Engineer: The target is the co-chaperonin GroES from Planctomycetota.

Target sequence: MATATKKKKAKSGTKLQPLGDRVVLQREESEDKTAGGILLPDAAQDKPARGTIVSVGDGRLLEDGTRSELQVKTGDHVIFSSYAGETFTVNDDELLLMREDDILAVIED

Starting nanobody: QLQLVESGGGLVQAGGSMRLSCAASRNISLYSMGWHRQAPGKQRELVAKIFVTVTRYADSVKGRFTISRDNTKNTVYLQMNSLKVEDTAVYYCAAFNYENLNMYWGQGTQVTVSS

Structure prediction before any mutation:
């Protein structure tokens, strides 16, 4: 039997949305990490990590009721503290949730 | 609506190589892209996937298969080397969008490995 996995969710109601000044990003694999997943301690522990912004929050609510705009956007390539953020898994992909303040720089092309 | 079209399948001798392509109808740089396969009488299984820069492979294909992407062409590839009869299956391209949590599938391409 052919498997037709046609079960699409109703698209307009489901979204991964960071709150406030939070962002979701994927950590880029370090060259020090092999297919076996072993991270070389002295090469990686103190270096900033790289990642790509997947989703951004609506911005921090200000005292006047408006929202401040985040300085990063979806698709940005960023450098961040390697220990920053909380990990979580969606579709077997590991993602990071962190505040914009944990992002050290945007790599611009 | 994202559409995916696989190509490159066919008949190949065991020990041979084959490259599958998956052309996407829009930019896929932020999709989690993958290849799945379904052999006769078996459930569909993940073969390889790539999200931004991170790749993951099924144990049965590690060292033999390589997933890659070319974002300028909106295309994902699966290079299959050292093919075995057990690799015979319909291969499906898949894309997962983290913003709306939808999975998108191609129609599949047949790969047949003869001994």
């Amino acid at each position: 039997m052919a498997t037709a996995t046609k079960k699409k969710k109703a698209k307009s109601g489901t979204k991964l949305q960071p709150l406030g000044d939070r962002v979701v990003l994927q950590r880029e694999e370090s060259e020090d990490k092999t297919a076996g997943g072993i991270l070389l301690p002295d090469a990686a522990q103190d270096k900033p990590a790289r990642g790509t912004i997947v989703s951004v929050g609506d911005g921090r609510l200000l005292e006047d009721g408006t929202r401040s705009e985040l300085q990063v956007k979806t698709g940005d390539h960023v450098i961040f503290s390697s220990y920053a953020g909380e990990t979580f898994t969606v579709n077997d992909d590991e993602l990071l949730l962190m505040r914009e303040d944990d992002i050290l720089a945007v790599i611009e092309d | 609506q994202l559409q995916l079209v696989e190509s490159g399948g066919g008949l190949v001798q065991a020990g041979g190589s084959m490259r599958l392509s998956c052309a996407a109808s829009r930019n896929i740089s932020l999709y989690s892209m993958g290849w799945h396969r379904q052999a006769p009488g078996k459930q569909r299984e993940l073969v390889a996937k790539i999200f931004v820069t991170v790749t993951r492979y099924a144990d049965s294909v590690k060292g033999r298969f390589t997933i890659s992407r070319d974002n300028t062409k909106n295309t994902v590839y699966l290079q299959m080397n050292s093919l075995k009869v057990e690799d015979t299956a319909v291969y499906y391209c898949a894309a997962f969008n983290y913003e709306n949590l939808n999975m998108y599938w191609g129609q599949g391409t047949q790969v047949t490995v003869s001994s």

Analyst: All structures and outcomes here are computed predictions, not laboratory measurements.

Engineer: What happens if the binder's lysine 49 goes to leucine in CDR2, and glutamate 99 to glycine in CDR3?

Analyst: The starting design has no reliable placement on the target, so the original contacts are unknown. The pair is predicted to impair binding and is dropped. Both charges disappear, but the mutant's placement is also too uncertain to suggest a reason.

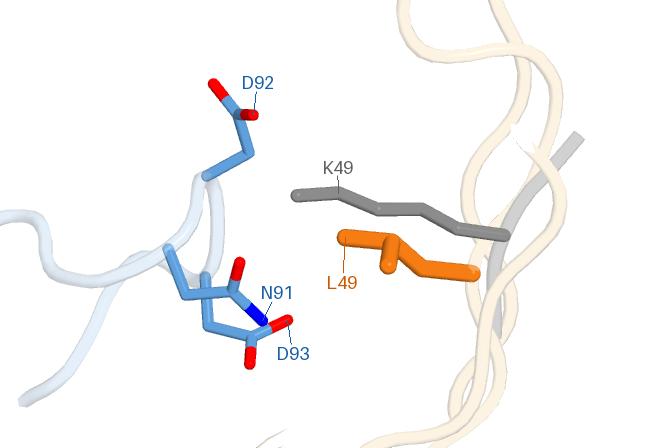
Lysine 49 to leucine, with the old side chain gray, the new one orange, and target Asn91, Asp92 and Asp93 blue. Throughout, dashed lines are the polar contacts of just the one model drawn; only those that persist from model to model count as bonds in the text.

Engineer: And lysine 49 to tyrosine with glutamate 99 to tyrosine?

Analyst: This mutant is also expected to be a weaker binder than the start, again without a dependable pose. Aromatic rings do not help here, though neither position can be blamed individually.

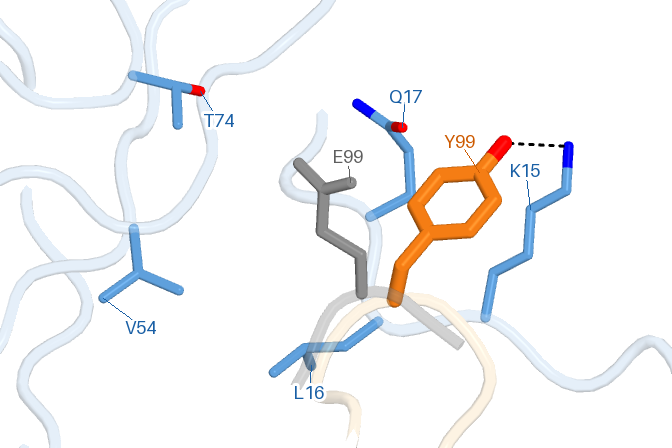
Glutamate 99 to tyrosine, with target Lys15, Leu16, Val54 and Thr74.

Engineer: What about phenylalanine 96 to proline and tyrosine 98 to phenylalanine, both in CDR3?

Analyst: Their original partners are unknown, and together the mutations are predicted to weaken binding. Proline restricts the backbone and phenylalanine lacks tyrosine's hydroxyl, but the pose is too doubtful to show whether either matters.

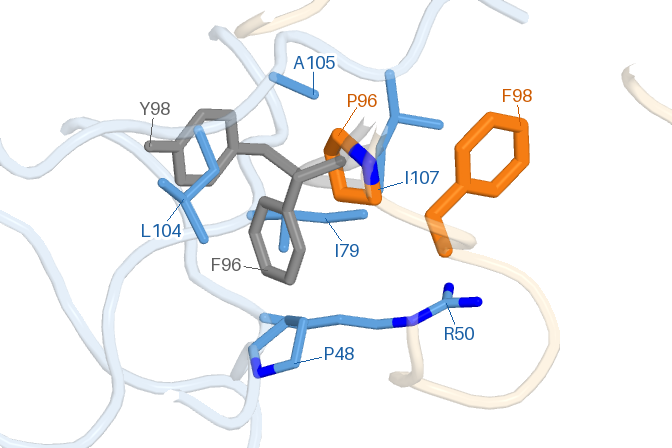
Phenylalanine 96 to proline and tyrosine 98 to phenylalanine, with the old binder overlaid on the new pose near target Pro48, Arg50 and Ile79.

Engineer: How about leucine 30 to isoleucine in CDR1, with asparagine 100 to leucine in CDR3?

Analyst: Predicted binding is about the same. One side chain is reshaped and the other becomes nonpolar, yet no clear pose emerges. The start remains the working design.

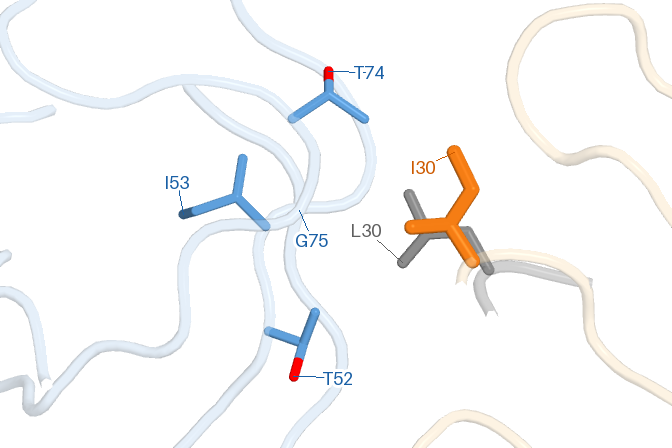
Leucine 30 to isoleucine, with target Thr52, Ile53, Thr74 and Gly75.

Engineer: What does threonine 53 to tyrosine do in CDR2?

Analyst: It leaves predicted binding essentially unchanged and is not kept. The larger side chain alone does not settle where the nanobody sits.

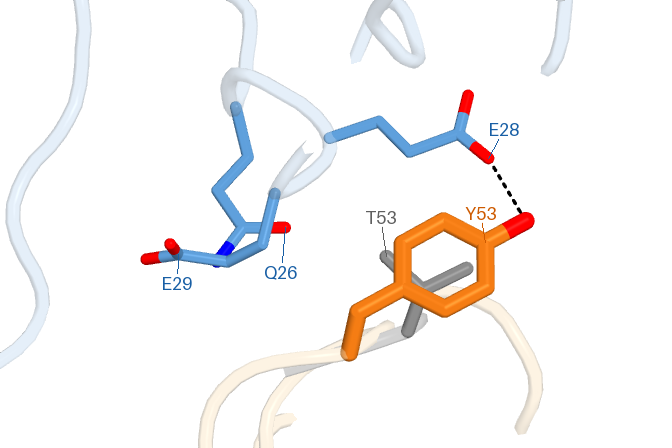
Threonine 53 to tyrosine, with target Gln26, Glu28 and Glu29.

Engineer: And leucine 101 to histidine in CDR3?

Analyst: Leu101 has no contacts that can be trusted. The mutation is predicted to improve binding, and this mutant becomes the working design. A defined pose appears, with His101 lying against target Lys15 and Leu16 and hydrogen bonding to the Leu16 backbone. Histidine's polar ring can form bonds that leucine's side chain cannot, which may help locate the loop.

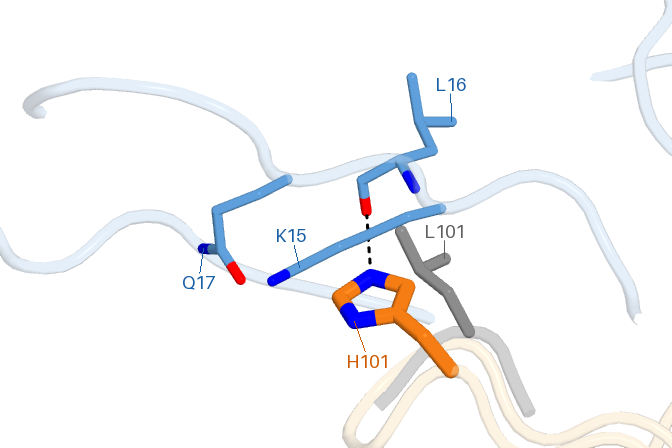
Leucine 101 to histidine, with the old binder overlaid on the new pose near target Lys15, Leu16 and Gln17.

Engineer: What about valine 52 to isoleucine together with threonine 53 to tyrosine?

Analyst: In CDR2, Val52 rests on target Thr52, while Thr53 grazes target Gln26 and Glu28. The pair is predicted to strengthen binding and is kept. Ile52 reaches target Gln26 as well as Thr52. Tyr53 covers target Gln26, Arg27, Glu28, Gly51 and Thr52, hydrogen bonding to Thr52 and, through its backbone, to Gln26. This broader coverage probably outweighs the packing that other binder residues lose on target Gln26, Asp92 and Asp93.

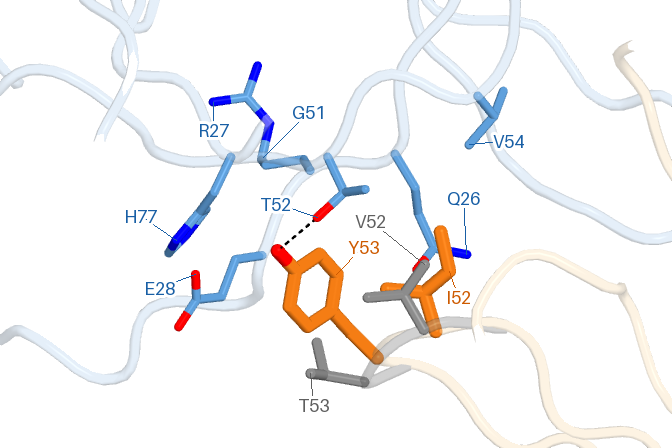
Valine 52 to isoleucine and threonine 53 to tyrosine, with target Gln26, Arg27, Glu28 and Thr52.

Engineer: In CDR3, what comes of glutamate 99 to valine and methionine 103 to glutamate?

Analyst: Glu99 sits against target Thr74, and Met103 against target Ser12. The mutant is expected to be a stronger binder, so both mutations carry forward. Val99 meets target Ser55, and Glu103 brushes target Lys9 and Lys11, whose positive charges may suit it. Binder Phe96 and Tyr98 gain packing on target Thr14, although His101 loses hold of target Leu16. The loop seems to resettle, and the credit cannot be divided.

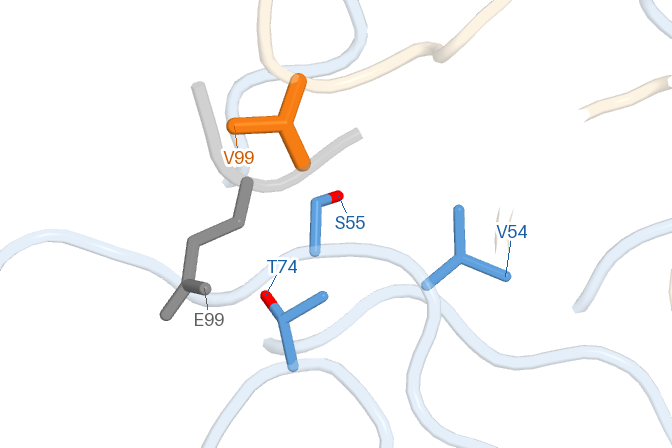
Glutamate 99 to valine, with target Val54, Ser55 and Thr74.

Engineer: What about tyrosine 98 to phenylalanine with valine 99 to leucine?

Analyst: Tyr98 nestles among target Thr14, Leu16, Val54 and Val90, hydrogen bonding to Asn91, Asp93 and the backbones of Leu16 and Val90. Val99 touches target Ser55. These mutations are predicted to impair binding severely, and no reliable pose remains. Losing the hydroxyl may undo a polar anchor, though the bulkier leucine could also contribute.

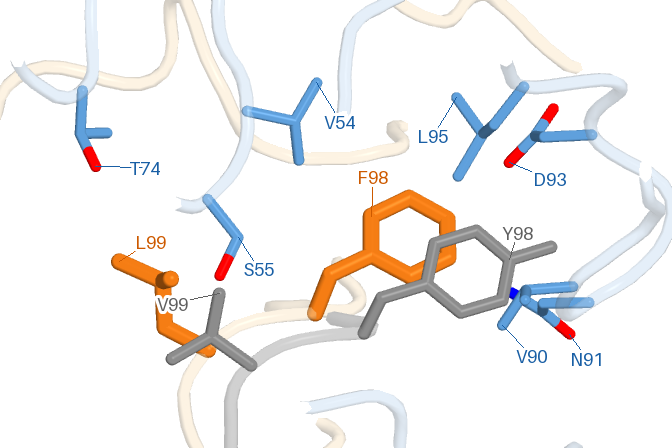
Tyrosine 98 to phenylalanine and valine 99 to leucine, with target Val54, Ser55, Val90 and Asp93.

Engineer: And arginine 56 to lysine in CDR2, with asparagine 102 to glutamine in CDR3?

Analyst: Arg56 lies against target Asp92 and hydrogen bonds to its backbone, while Asn102 just reaches target Lys11. The pair is predicted to improve binding and joins the working design. Lys56 forms a salt bridge with that aspartate, and Gln102 skims target Ala10 and Lys11. The charge pairing is a plausible reason, but neither mutation is isolated.

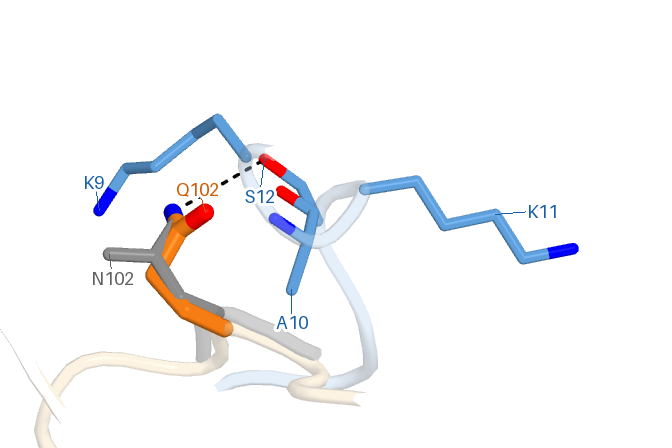
Asparagine 102 to glutamine, with target Lys9, Ala10, Lys11 and Ser12.

Engineer: What does asparagine 97 to aspartate do?

Analyst: This CDR3 residue has no consistent target contact. The mutation is predicted to weaken binding greatly. Asp97 only grazes target Thr14. Despite some new contacts elsewhere, binder Lys56 loses its salt bridge and Phe96 leaves target Thr14. The added charge may disturb the loop's shape, with effects across the interface.

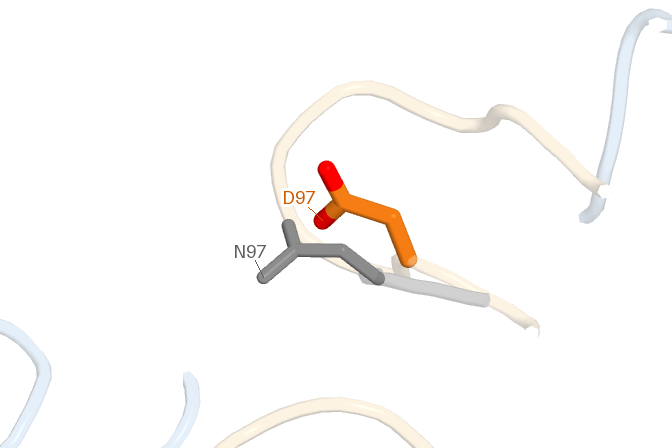
Asparagine 97 to aspartate, with no target residue near enough to draw.

Engineer: How about serine 29 to tyrosine and methionine 33 to valine in CDR1?

Analyst: Neither original residue steadily touches the target. Predicted binding stays level, and the pair is not adopted. Tyr29 makes only glancing contact with target Thr52 and Val33 has no stable partner, so they seem to add little.

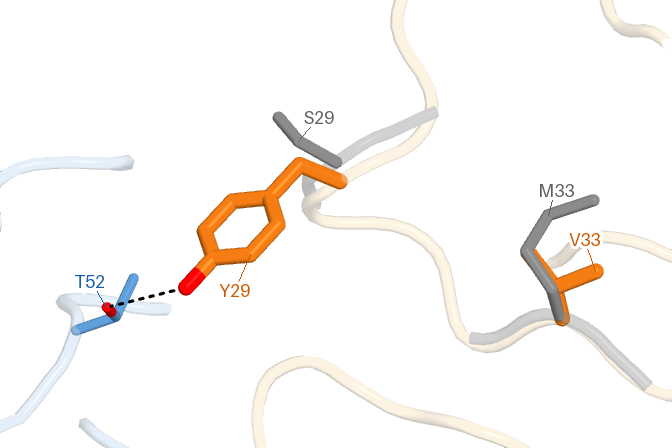
Serine 29 to tyrosine and methionine 33 to valine, with target Thr52.

Engineer: And histidine 101 to leucine?

Analyst: In the working design, His101 rests on target Lys15 and shares a backbone hydrogen bond with target Gly13. The mutant is expected to be a much weaker binder. Leu101 contacts target Thr14 and Lys15, but the backbone bond is gone, and binder Phe96 and Tyr98 both lose target Thr14. Histidine probably helps align CDR3 along this stretch of the target.

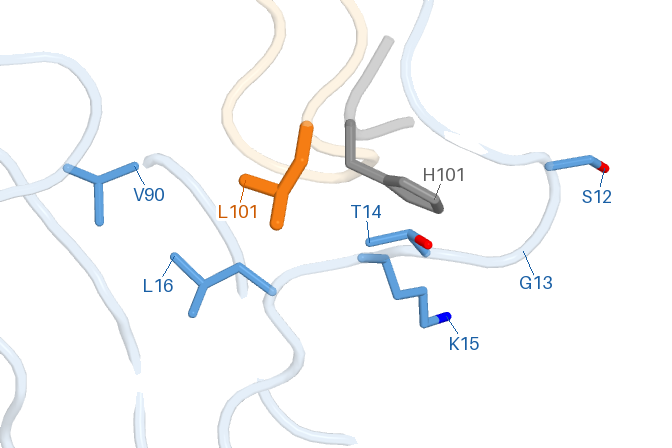
Histidine 101 to leucine, with target Gly13, Thr14, Lys15 and Leu16.

Engineer: What about glutamate 103 to aspartate and tyrosine 104 to phenylalanine?

Analyst: Both CDR3 residues lean on target Ala10, and Glu103 also hydrogen bonds to it, backbone to backbone. The mutations are predicted to impair binding. Neither replacement keeps a steady contact, suggesting that the shorter acid, the missing hydroxyl or both loosen this end of the loop.

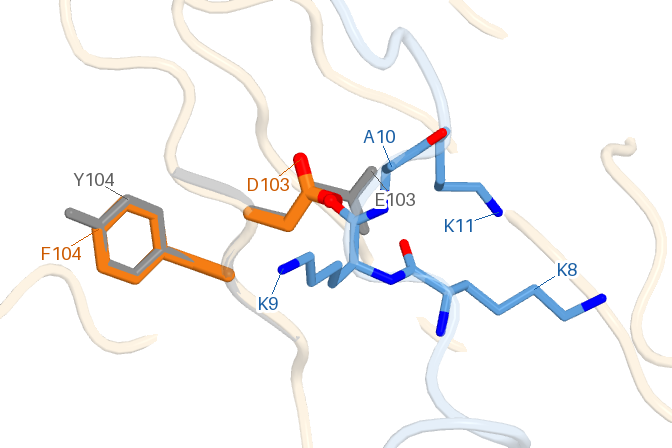
Glutamate 103 to aspartate and tyrosine 104 to phenylalanine, with the old binder overlaid on the new pose near target Lys9, Ala10 and Lys11.

Engineer: What does methionine 33 to valine do alone?

Analyst: Met33 has no lasting contact with the target. Binding is predicted to be much the same, so methionine stays. Valine makes none either, consistent with a position outside the interface.

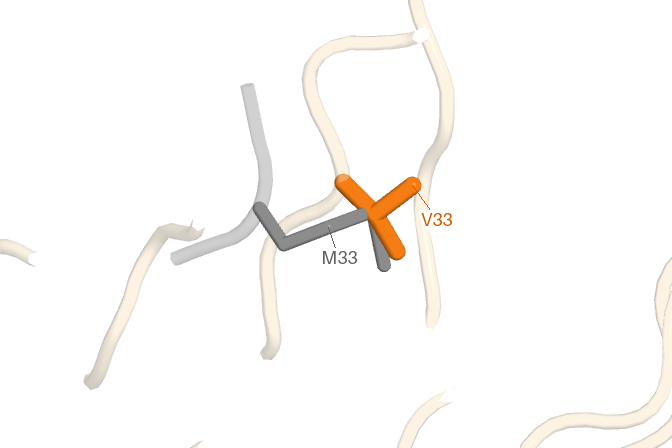
Methionine 33 to valine, with no target residue close enough to show.

Engineer: And tyrosine 53 to serine combined with histidine 101 to leucine?

Analyst: Tyr53 spans target Gln26 through Glu28, plus Gly51 and Thr52, while His101 holds target Gly13 and Lys15. This combination is predicted to weaken binding sharply. The pose shifts, Ser53 keeps only its backbone bond to target Gln26, and Leu101 rests on target Thr14. Binder Lys56 also loses its salt bridge. Disturbing CDR2 and CDR3 together likely explains the loss.

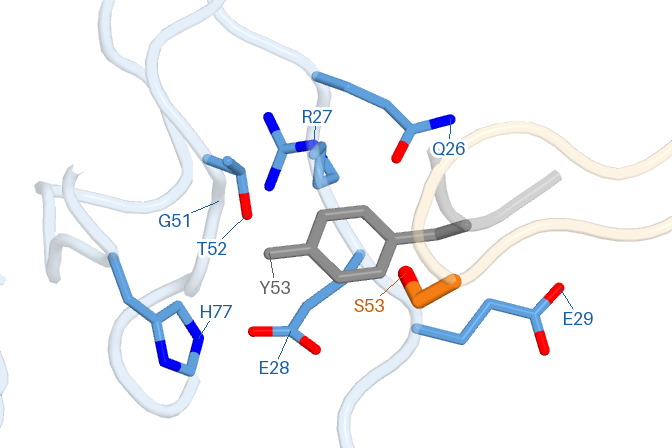
Tyrosine 53 to serine, with target Gln26, Arg27, Glu28 and Thr52.

Engineer: What about tyrosine 53 to serine by itself?

Analyst: Tyr53 starts on that same patch. The mutant is expected to be a weaker binder, though the drop is smaller than with the pair. Ser53 adds a hydrogen bond to target Gln26, but the ring's packing, the bond to target Thr52 and binder Lys56's salt bridge all go. A small polar group apparently cannot replace the ring.

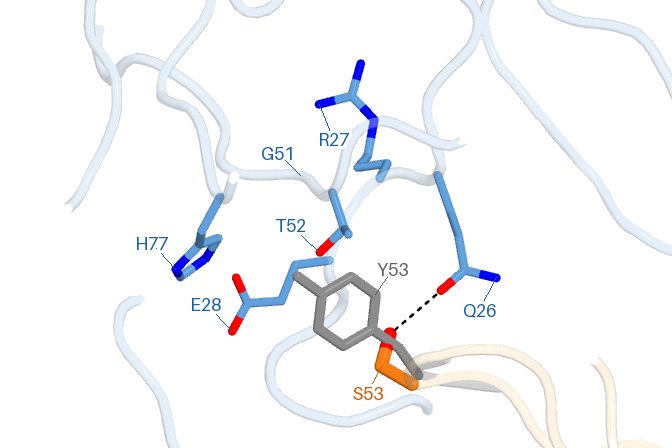
Tyrosine 53 to serine, with target Gln26, Gly51, Thr52 and His77.

Engineer: And tyrosine 53 to alanine with valine 54 to isoleucine?

Analyst: Next to Tyr53 and its patch, binder Val54 lightly touches target Gln26. The pair is predicted to impair binding. Ile54 now packs against that glutamine, while Ala53 retains only its backbone bond to it. Extra bulk next door does not seem to make up for the tyrosine.

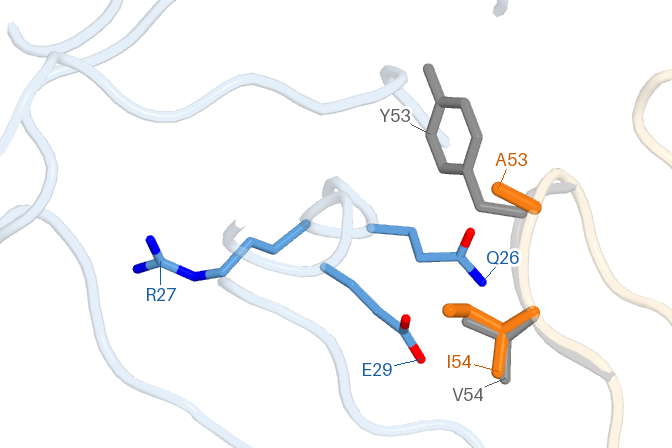
Tyrosine 53 to alanine and valine 54 to isoleucine, with the old binder overlaid on the new pose near target Gln26, Arg27 and Glu29.

Engineer: What comes of lysine 56 to histidine and valine 99 to tyrosine?

Analyst: Lys56 pairs with target Asp92, and Val99 now sits loosely among target Lys15, Val54, Ser55 and Thr74. This mutant is expected to be a far weaker binder. His56 scarcely reaches the aspartate, while Tyr99 lies on target Thr74. Histidine is shorter and mostly uncharged, so the missing salt bridge is a likely factor, though the large ring at 99 may share the blame.

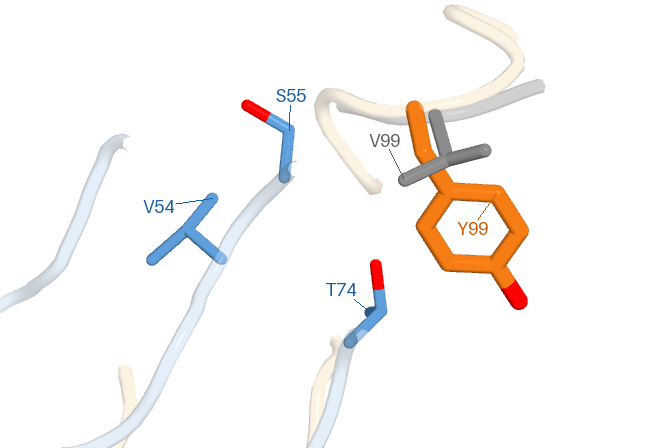
Valine 99 to tyrosine, with target Val54, Ser55 and Thr74.

Engineer: Which design comes out best overall?

Analyst: The working design, which carries valine 52 to isoleucine, threonine 53 to tyrosine, arginine 56 to lysine, glutamate 99 to valine, leucine 101 to histidine, asparagine 102 to glutamine and methionine 103 to glutamate. It is expected to be a far stronger binder than the start, although confidence in its modelled interface is only moderate.

Its sequence: QLQLVESGGGLVQAGGSMRLSCAASRNISLYSMGWHRQAPGKQRELVAKIFIYVTKYADSVKGRFTISRDNTKNTVYLQMNSLKVEDTAVYYCAAFNYVNHQEYWGQGTQVTVSS

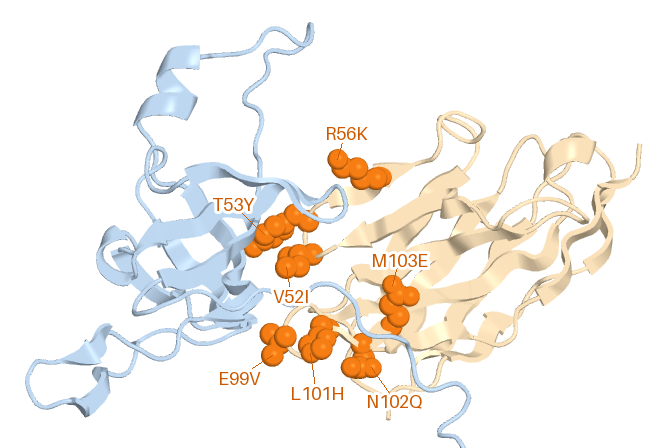
The final complex, with the target pale blue, the binder pale orange, and side chains that differ from the start as orange spheres.

Engineer: What does this target want from a binder?

Analyst: In CDR2, the predictions favor broad packing, with Ile52 and the ring of Tyr53 covering the target strands around Gln26 and Thr52. They also favor long, positive side chains at the target's acidic patch, where binder Lys49 pairs with Asp93 and binder Lys56 with Asp92.

In CDR3, they favor Tyr98, which combines packing on target Leu16, Val54 and Val90 with hydrogen bonding, and histidine at 101 beside target Gly13 and Lys15. Binder Phe96, Glu103 and Tyr104 extend that hold along the target loop from Ala10 to Thr14.

They argue against a small residue at binder position 53, aspartate at 97 and leucine at 101. Paired mutations suggest, less directly, avoiding loss of the charges at 49 and 56 or the hydroxyls at 98 and 104, and avoiding a shorter acid at 103.